Mutations in a minibinder designed against an Alteromonas DUF1524 protein

The target is a DUF1524 domain-containing protein from Alteromonas, and the sequence used may represent a single domain of it. Its binding site is largely helical, with contributions from strands and loops, and mixes hydrophobic with charged side chains. All structures and outcomes described here are computational predictions that have not been tested experimentally.

Target sequence: MDGDGDCQNTRHELLISTSRTSVSFKTQKTCNVKEGEWLDPYSGEVFHDSIALDLDHIVPLKFAHGHGGDKWSREKRQAFANDRENLLLVKASLNRQKGAKGPDEWLPANHLFRCDYIAKFMYVMDKYDLKLVSSEKRQIDKMLSACNG

Starting binder, 65 residues: MARPFADRPLSPEIEEQVRRYIRVLRRITGQPPPTPAEEEAFVRRHARRWQRYFPVPAAARRLRR

The predicted pose of the binder on its target:
Amino acid sequence: MDGDGDCQNTRHELLISTSRTSVSFKTQKTCNVKEGEWLDPYSGEVFHDSIALDLDHIVPLKFAHGHGGDKWSREKRQAFANDRENLLLVKASLNRQKGAKGPDEWLPANHLFRCDYIAKFMYVMDKYDLKLVSSEKRQIDKMLSACNG
Amino acid sequence: MARPFADRPLSPEIEEQVRRYIRVLRRITGQPPPTPAEEEAFVRRHARRWQRYFPVPAAARRLRR
Repeated sequence: MDGDGDCQNTRHELLISTSRTSVSFKTQKTCNVKEGEWLDPYSGEVFHDSIALDLDHIVPLKFAHGHGGDKWSREKRQAFANDRENLLLVKASLNRQKGAKGPDEWLPANHLFRCDYIAKFMYVMDKYDLKLVSSEKRQIDKMLSACNG
Repeated sequence: MARPFADRPLSPEIEEQVRRYIRVLRRITGQPPPTPAEEEAFVRRHARRWQRYFPVPAAARRLRR
């Protein structure tokens, strides 16, 4: 199976492209990836069944809405929602725990990933001209300083 | 345990993201922009880890411009 004409959703494409091994499918003709090997950066665990993974927006859609995204055109909202630089496959239970929280309220359980997570979060915020409120900025600036120190 | 990605070349897209990030970091923390040497040092320290964790954007999107 090749991936060009058979699979068109973003979750499916990322499952194929990020698996450390060849993937298996539930059926011959569908884009339902079943098995593979994925490092979940939020937990640091490796998973072999795609059902364990959610497609997460690193900067959540609802967070963006509350920090300047409410003013976006439909086209910019769609670009944000589909931007691979803001997408990650992660352990579903940790994604539910995260919800729409910023880094001041939630960080990945995987301590080795926390600084990269904060970095990527702030990179995406800047890319889309989203603004933290003052209390968030103070806390996140301290985290960035500790990561770079 | 083996080092599975030691020989895999860095994605130019990941390298560019990491370069953009240090420029962003300096800007949002009120510091001068990085020198080219500082950018290269930052890429060396971070890009392989970013490549491990983050998906690489499809090359076809760059061609649409």

The binder's first helix lies along target residues that include A119, M122, Y123 and D126. Its second helix and the following loop meet target L39, F113 and D116, among others. Each round mutates the template, meaning the best design so far, and is compared with it. Mutated positions always belong to the binder.

Round 1 tests W50E in the second helix, where the tryptophan hydrogen-bonds to target D116 and rests against K120. As a variant of the template, W50E is predicted to be a much weaker binder and is discarded. E50 forms a salt bridge with target K120, but the D116 hydrogen bond disappears and the binder shifts, with its Q17 and R20 losing contacts. The new ion pair apparently cannot replace a large ring that both covers the lysine and donates a hydrogen bond.

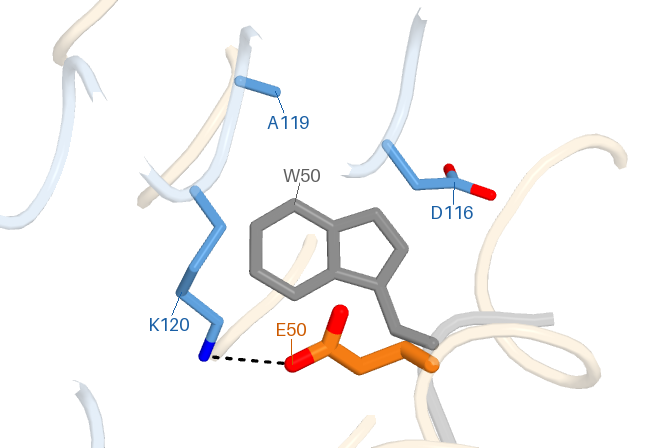
W50E beside target D116, A119 and K120, with the old side chain in gray, the new one in orange and target residues in blue. The close-ups each come from a single predicted structure, whose polar contacts are dashed; the text counts only contacts that most of the models share.

Round 2 tests A60V, at a position in the C-terminal loop with no steady target contact. Against the target, this form is predicted to perform better than the template and replaces it. The valine makes no steady contact either, so the interface does not explain the gain.

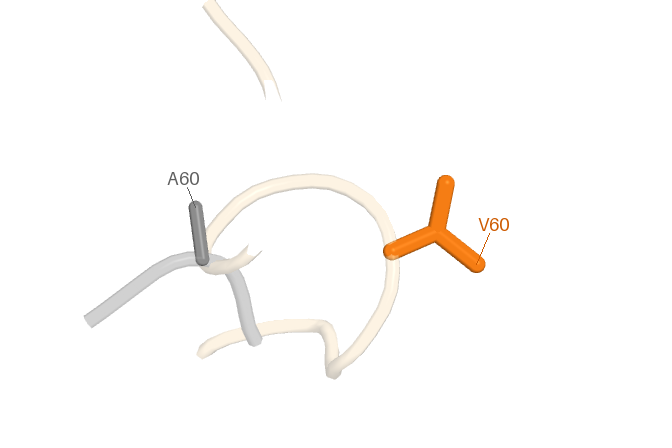
A60V, with the old binder overlaid on the new pose and no target residue near enough to draw.

Round 3 tests A59S at the neighboring loop position, also without lasting target contact. In silico, affinity declines, and the template is kept. The serine likewise stays clear of the target, leaving the cause unknown.

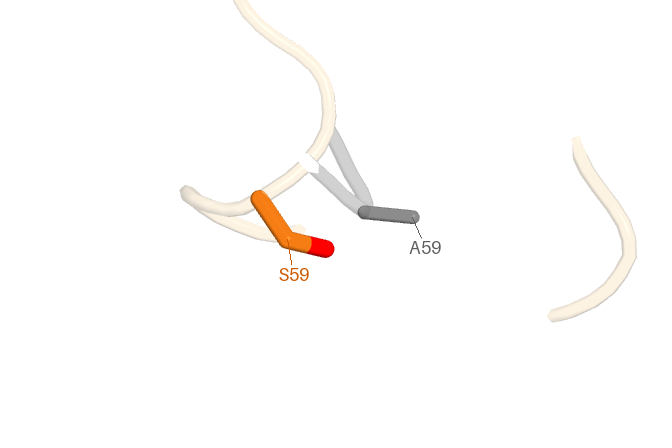
A59S, with the old binder overlaid on the new pose and no target residue within drawing range.

Round 4 turns to Y21F in the first helix, where the tyrosine lies against target A119 and Y123. The mutation hurts predicted binding and is dropped. F21 keeps both contacts, although binder I28 loses touch with target M122. The hydroxyl may help seat the helix, but no hydrogen bond from it is seen.

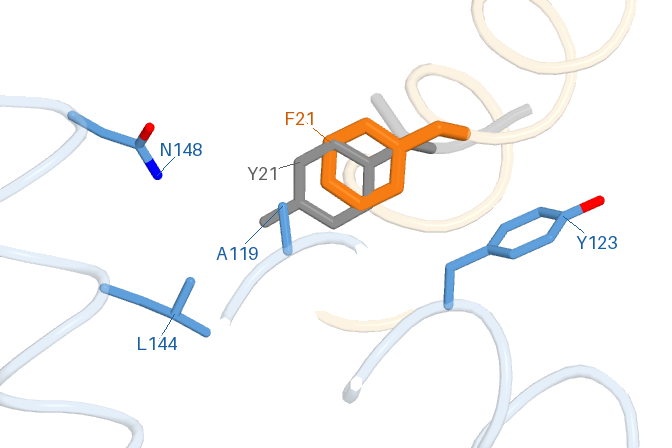
Y21F with target A119, Y123, L144 and N148.

Round 5 tests R49T in the second helix, where the arginine lies against target D116 and forms a salt bridge with it. The mutation makes the modelled binding far worse and is rejected. T49 only grazes D116, and probably lacks both the length and the positive charge to engage the carboxylate.

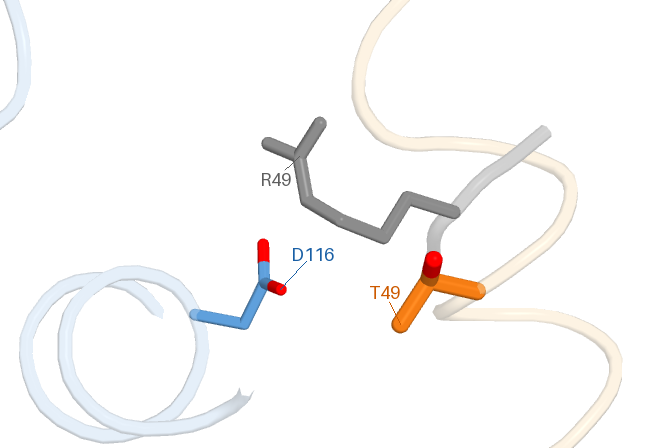
R49T with target D116.

Round 6 tests P55K in the loop after the second helix, where the proline rests on target L14 and T18. The prediction is that it severely impairs binding, so the template stands. K55 scarcely reaches T18, and the pose shifts so that binder V56 meets target L14 and binder P57 meets target S17. A compact, rigid proline likely suits this small patch better than a flexible, charged lysine.

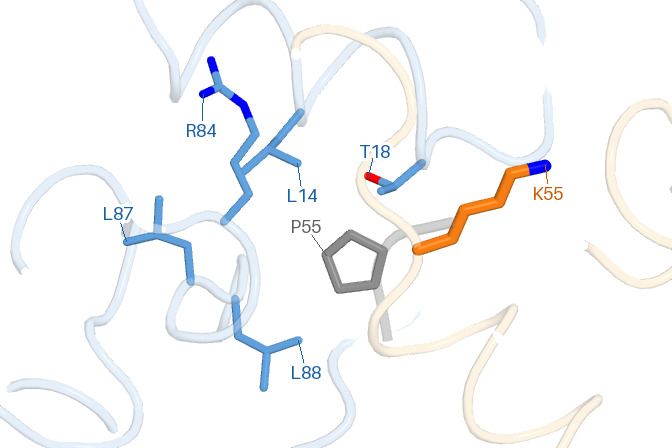
P55K with target L14, T18, R84, L87 and L88.

Round 7 tests F42P within the second helix, at a position with no steady target contact. This variant is computed to be a much weaker binder than the template and is set aside. P42 has no steady contact either, yet the binder moves and its F54 comes away from target D116. Proline lacks the backbone NH needed for helical hydrogen bonding, so it may distort the helix that presents R49, W50 and Y53.

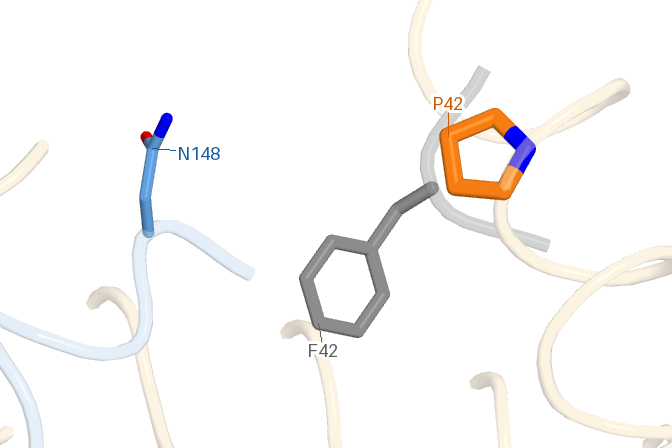
F42P with target N148.

Round 8 tests L25N in the first helix, where the leucine leans on target L144. Against the target, the L25N form is expected to perform worse than the template and is not retained. N25 merely brushes target L144 and N148, suggesting that a polar amide is a poor partner for the target leucine.

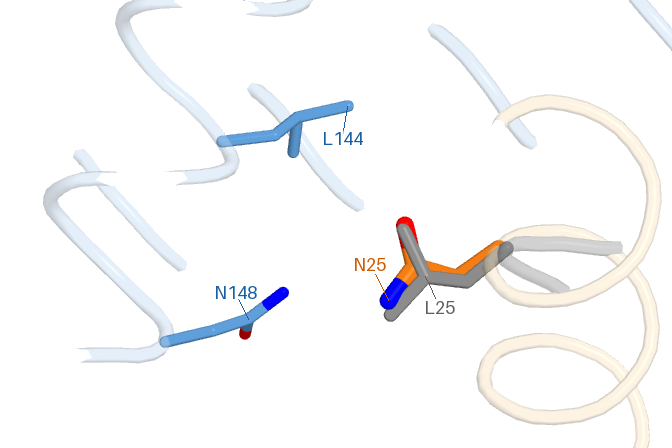
L25N with target L144 and N148.

Round 9 tests R20Q+R27E in the first helix. R20 forms a salt bridge with target E85 and both hydrogen-bonds to and lies against Y123, while R27 forms a salt bridge with target D126. In silico, affinity falls far below that of the template, which is kept. No reliable binding mode emerges. Removing positive charge near target acids, and placing a glutamate by D126, is a plausible cause, but the effects of the two mutations cannot be separated.

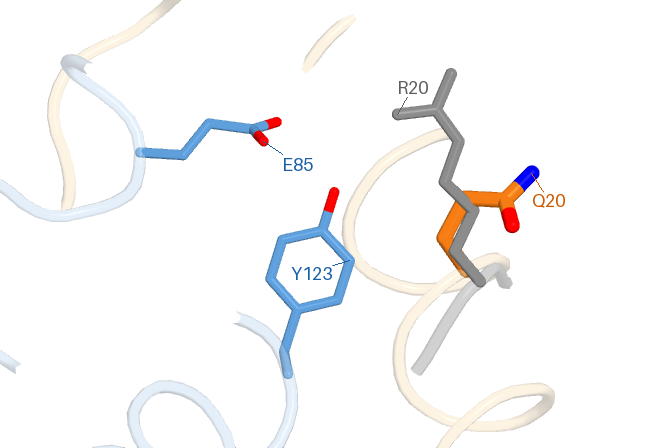
R20Q with target E85 and Y123.

Round 10 turns to I28F in the first helix, where the isoleucine touches target M122. The mutation helps predicted binding and enters the template. F28 contacts target M122, L132, K137, I140, D141 and L144, and its backbone hydrogen-bonds to K137. The pose adjusts, bringing binder Q17 against target Y123 and binder W50 against target A119, while the R20 salt bridge to E85 and the V24 contact with Y123 lapse. The larger ring seems to fill a mostly hydrophobic pocket that isoleucine only partly occupies.

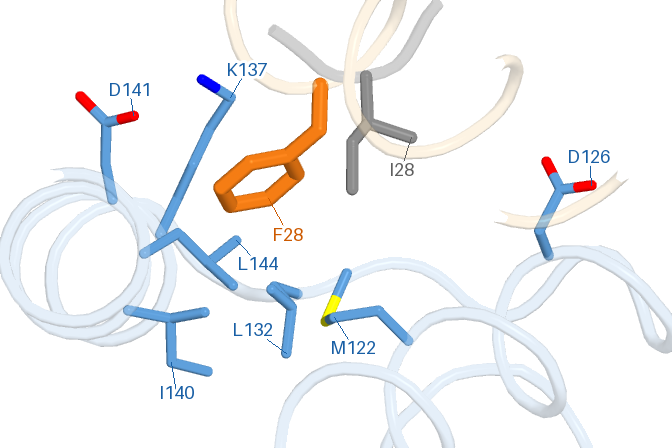
I28F with target M122, D126, L132, K137, I140, D141 and L144.

Round 11 tests A58V in the C-terminal loop, where the alanine only skims target R84. The mutation leaves modelled binding about the same, and the template is unchanged. V58 has a similarly marginal contact with target S17, so the added bulk appears to find little to pack against.

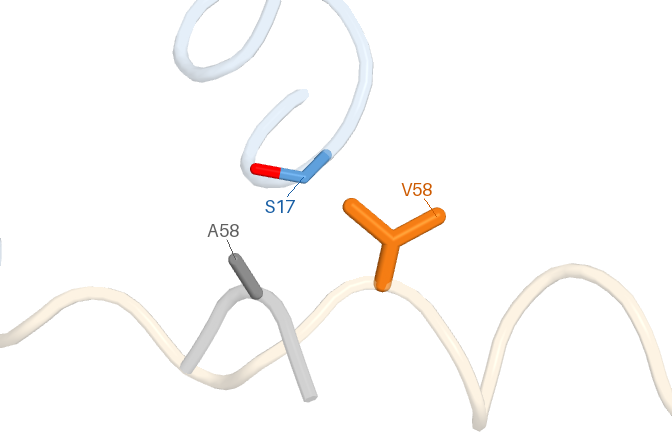
A58V near target S17, with the old binder overlaid on the new pose.

Round 12 revisits Y21F, now alongside F28, with the tyrosine still against target A119 and Y123. By prediction it again impairs binding, and it is dropped. F21 preserves the same contacts, and none is lost elsewhere. The preference for tyrosine thus holds on both templates, although the contacts do not account for it.

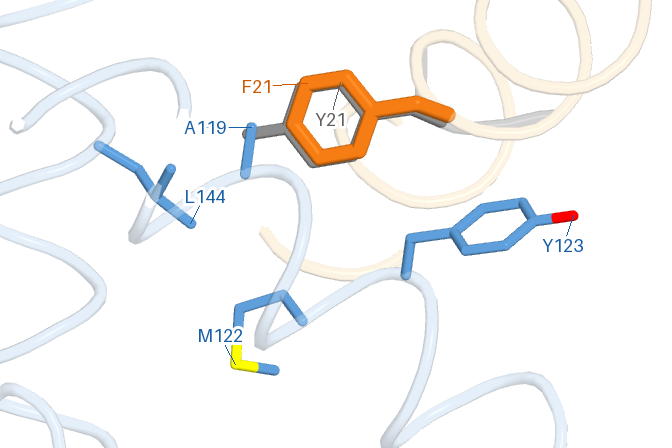
Y21F with target A119, M122, Y123 and L144.

Round 13 tests P4E+V24I. P4, in the N-terminal loop, has no steady target contact, and V24, in the first helix, touches target D126. The double variant is predicted to be a stronger binder and becomes the template. E4 stays away from the target, whereas I24 reaches Y123 as well as D126, and binder Y21 trades its contact with target Y123 for one with M122. The extra carbon at position 24 may improve packing, but neither mutation is tested alone, so the gain belongs to the pair.

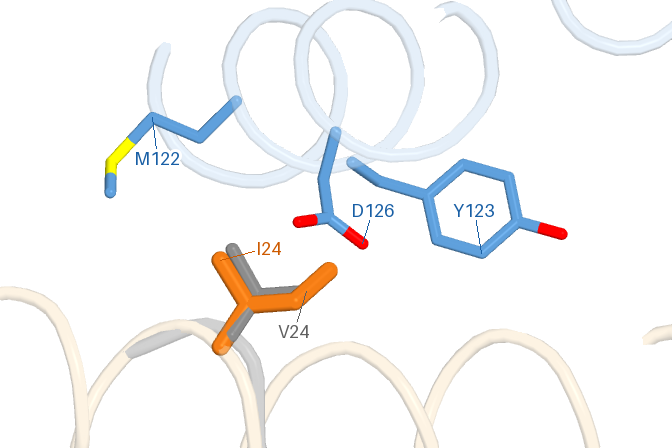
V24I with target M122, Y123 and D126.

Round 14 tests Q17D in the first helix, where the glutamine hydrogen-bonds to target E85 and K120 and lies against E85 and Y123. Against the target, this form performs far worse than the template in the prediction and is discarded. D17 loses those interactions and puts a negative charge near E85. Binder R20 regains its salt bridge to E85 and a hydrogen bond to Y123, but binder Y21 leaves target M122 and binder F28 leaves target I140 and D141. Shorter reach and charge repulsion probably unsettle the helix's fit.

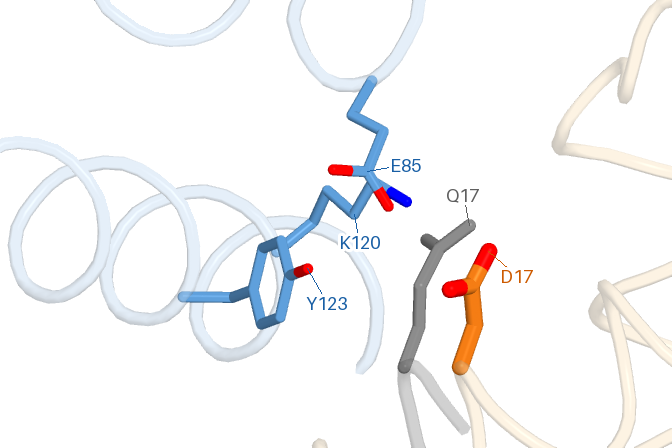
Q17D with target E85, K120 and Y123.

Round 15 tests Q17R+F28V. Q17 bridges target E85 and K120 and touches Y123, while F28 occupies the pocket around target M122, L132, I140 and L144. In silico, affinity drops sharply, and the template stays. The binder cannot be placed with confidence. Valine might underfill the pocket and arginine might disturb the polar bridge, but this round cannot tell which matters.

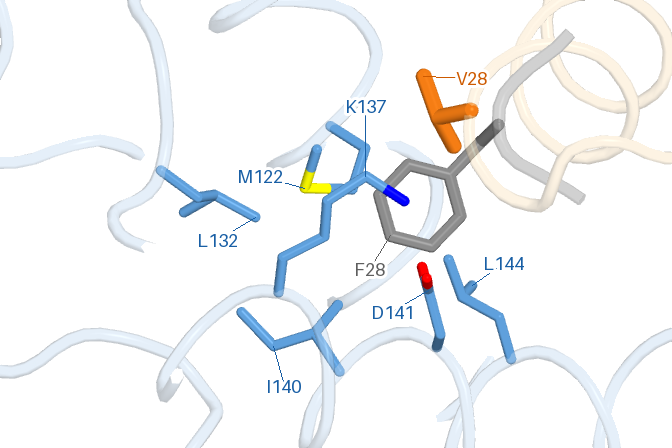
F28V with target M122, L132, K137, I140, D141 and L144.

Round 16 takes Q17R alone, replacing the same glutamine between target E85 and K120. It greatly hurts predicted binding and is rejected. Again no dependable pose is found, so Q17R could account for the previous result by itself, and the effect of F28V remains unknown. With aspartate and arginine both disfavored, the likely need is for a neutral amide that can donate a hydrogen bond to the acid and accept one from the lysine.

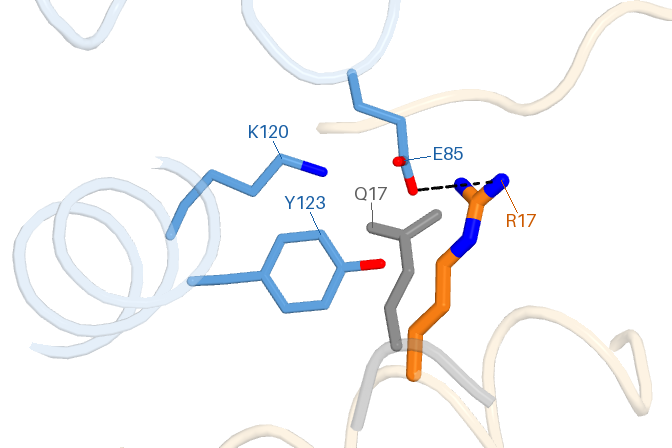
Q17R with target E85, K120 and Y123.

Round 17 tests Y21E, where the tyrosine now rests on target A119 and M122. The mutation makes computed binding much worse and is not adopted. E21 lies against target K120 and Y123 instead, and the pose shifts. Binder L25 meets target A119, while binder Q17 and F54 lose their packing against target E85 and D116, respectively. A carboxylate presumably suits the nonpolar A119 and M122 surface poorly, and the milder losses with phenylalanine suggest that the ring supplies much, though not all, of tyrosine's benefit.

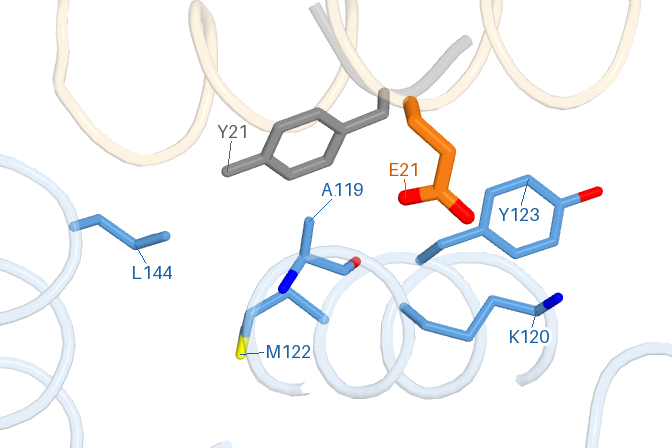
Y21E with target A119, K120, M122, Y123 and L144.

The best design overall is the template from round 13, carrying P4E+V24I+I28F+A60V. Its interface is modelled with confidence, and it is predicted to bind far better than the starting design.

Final binder: MAREFADRPLSPEIEEQVRRYIRILRRFTGQPPPTPAEEEAFVRRHARRWQRYFPVPAAVRRLRR

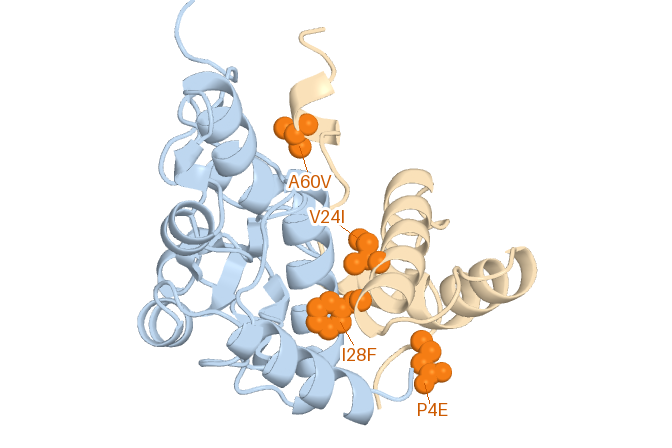
The whole final complex, with the target in pale blue, the binder in pale orange and side chains that differ from the start as orange spheres.

For this target, the predictions favor a first helix with a large aromatic residue at binder position 28, filling the pocket lined by target M122, L132, I140 and L144. They favor tyrosine at 21 over target A119 and M122, and a neutral glutamine at 17 between target E85 and K120. Leucine is preferred to asparagine at 25. Isoleucine at 24, against target Y123 and D126, is supported only together with E4, and the arginines at 20 and 27, which meet target Y123 and D126 respectively, are supported only as a pair.

In the second helix and its loop, the predictions favor arginine at 49 and tryptophan at 50, both engaging target D116, and proline at 55 on target L14 and T18. Binder Y53 and F54 cover the hydrophobic surface around target L39, I58, L88 and F113, though neither is varied. Valine at 60 and alanine at 59 are preferred for reasons the contacts do not reveal. The models argue against either charge at 17, glutamate in place of the aromatics at 21 or 50, a short neutral residue at 49, lysine at 55 and proline at 42 within the second helix.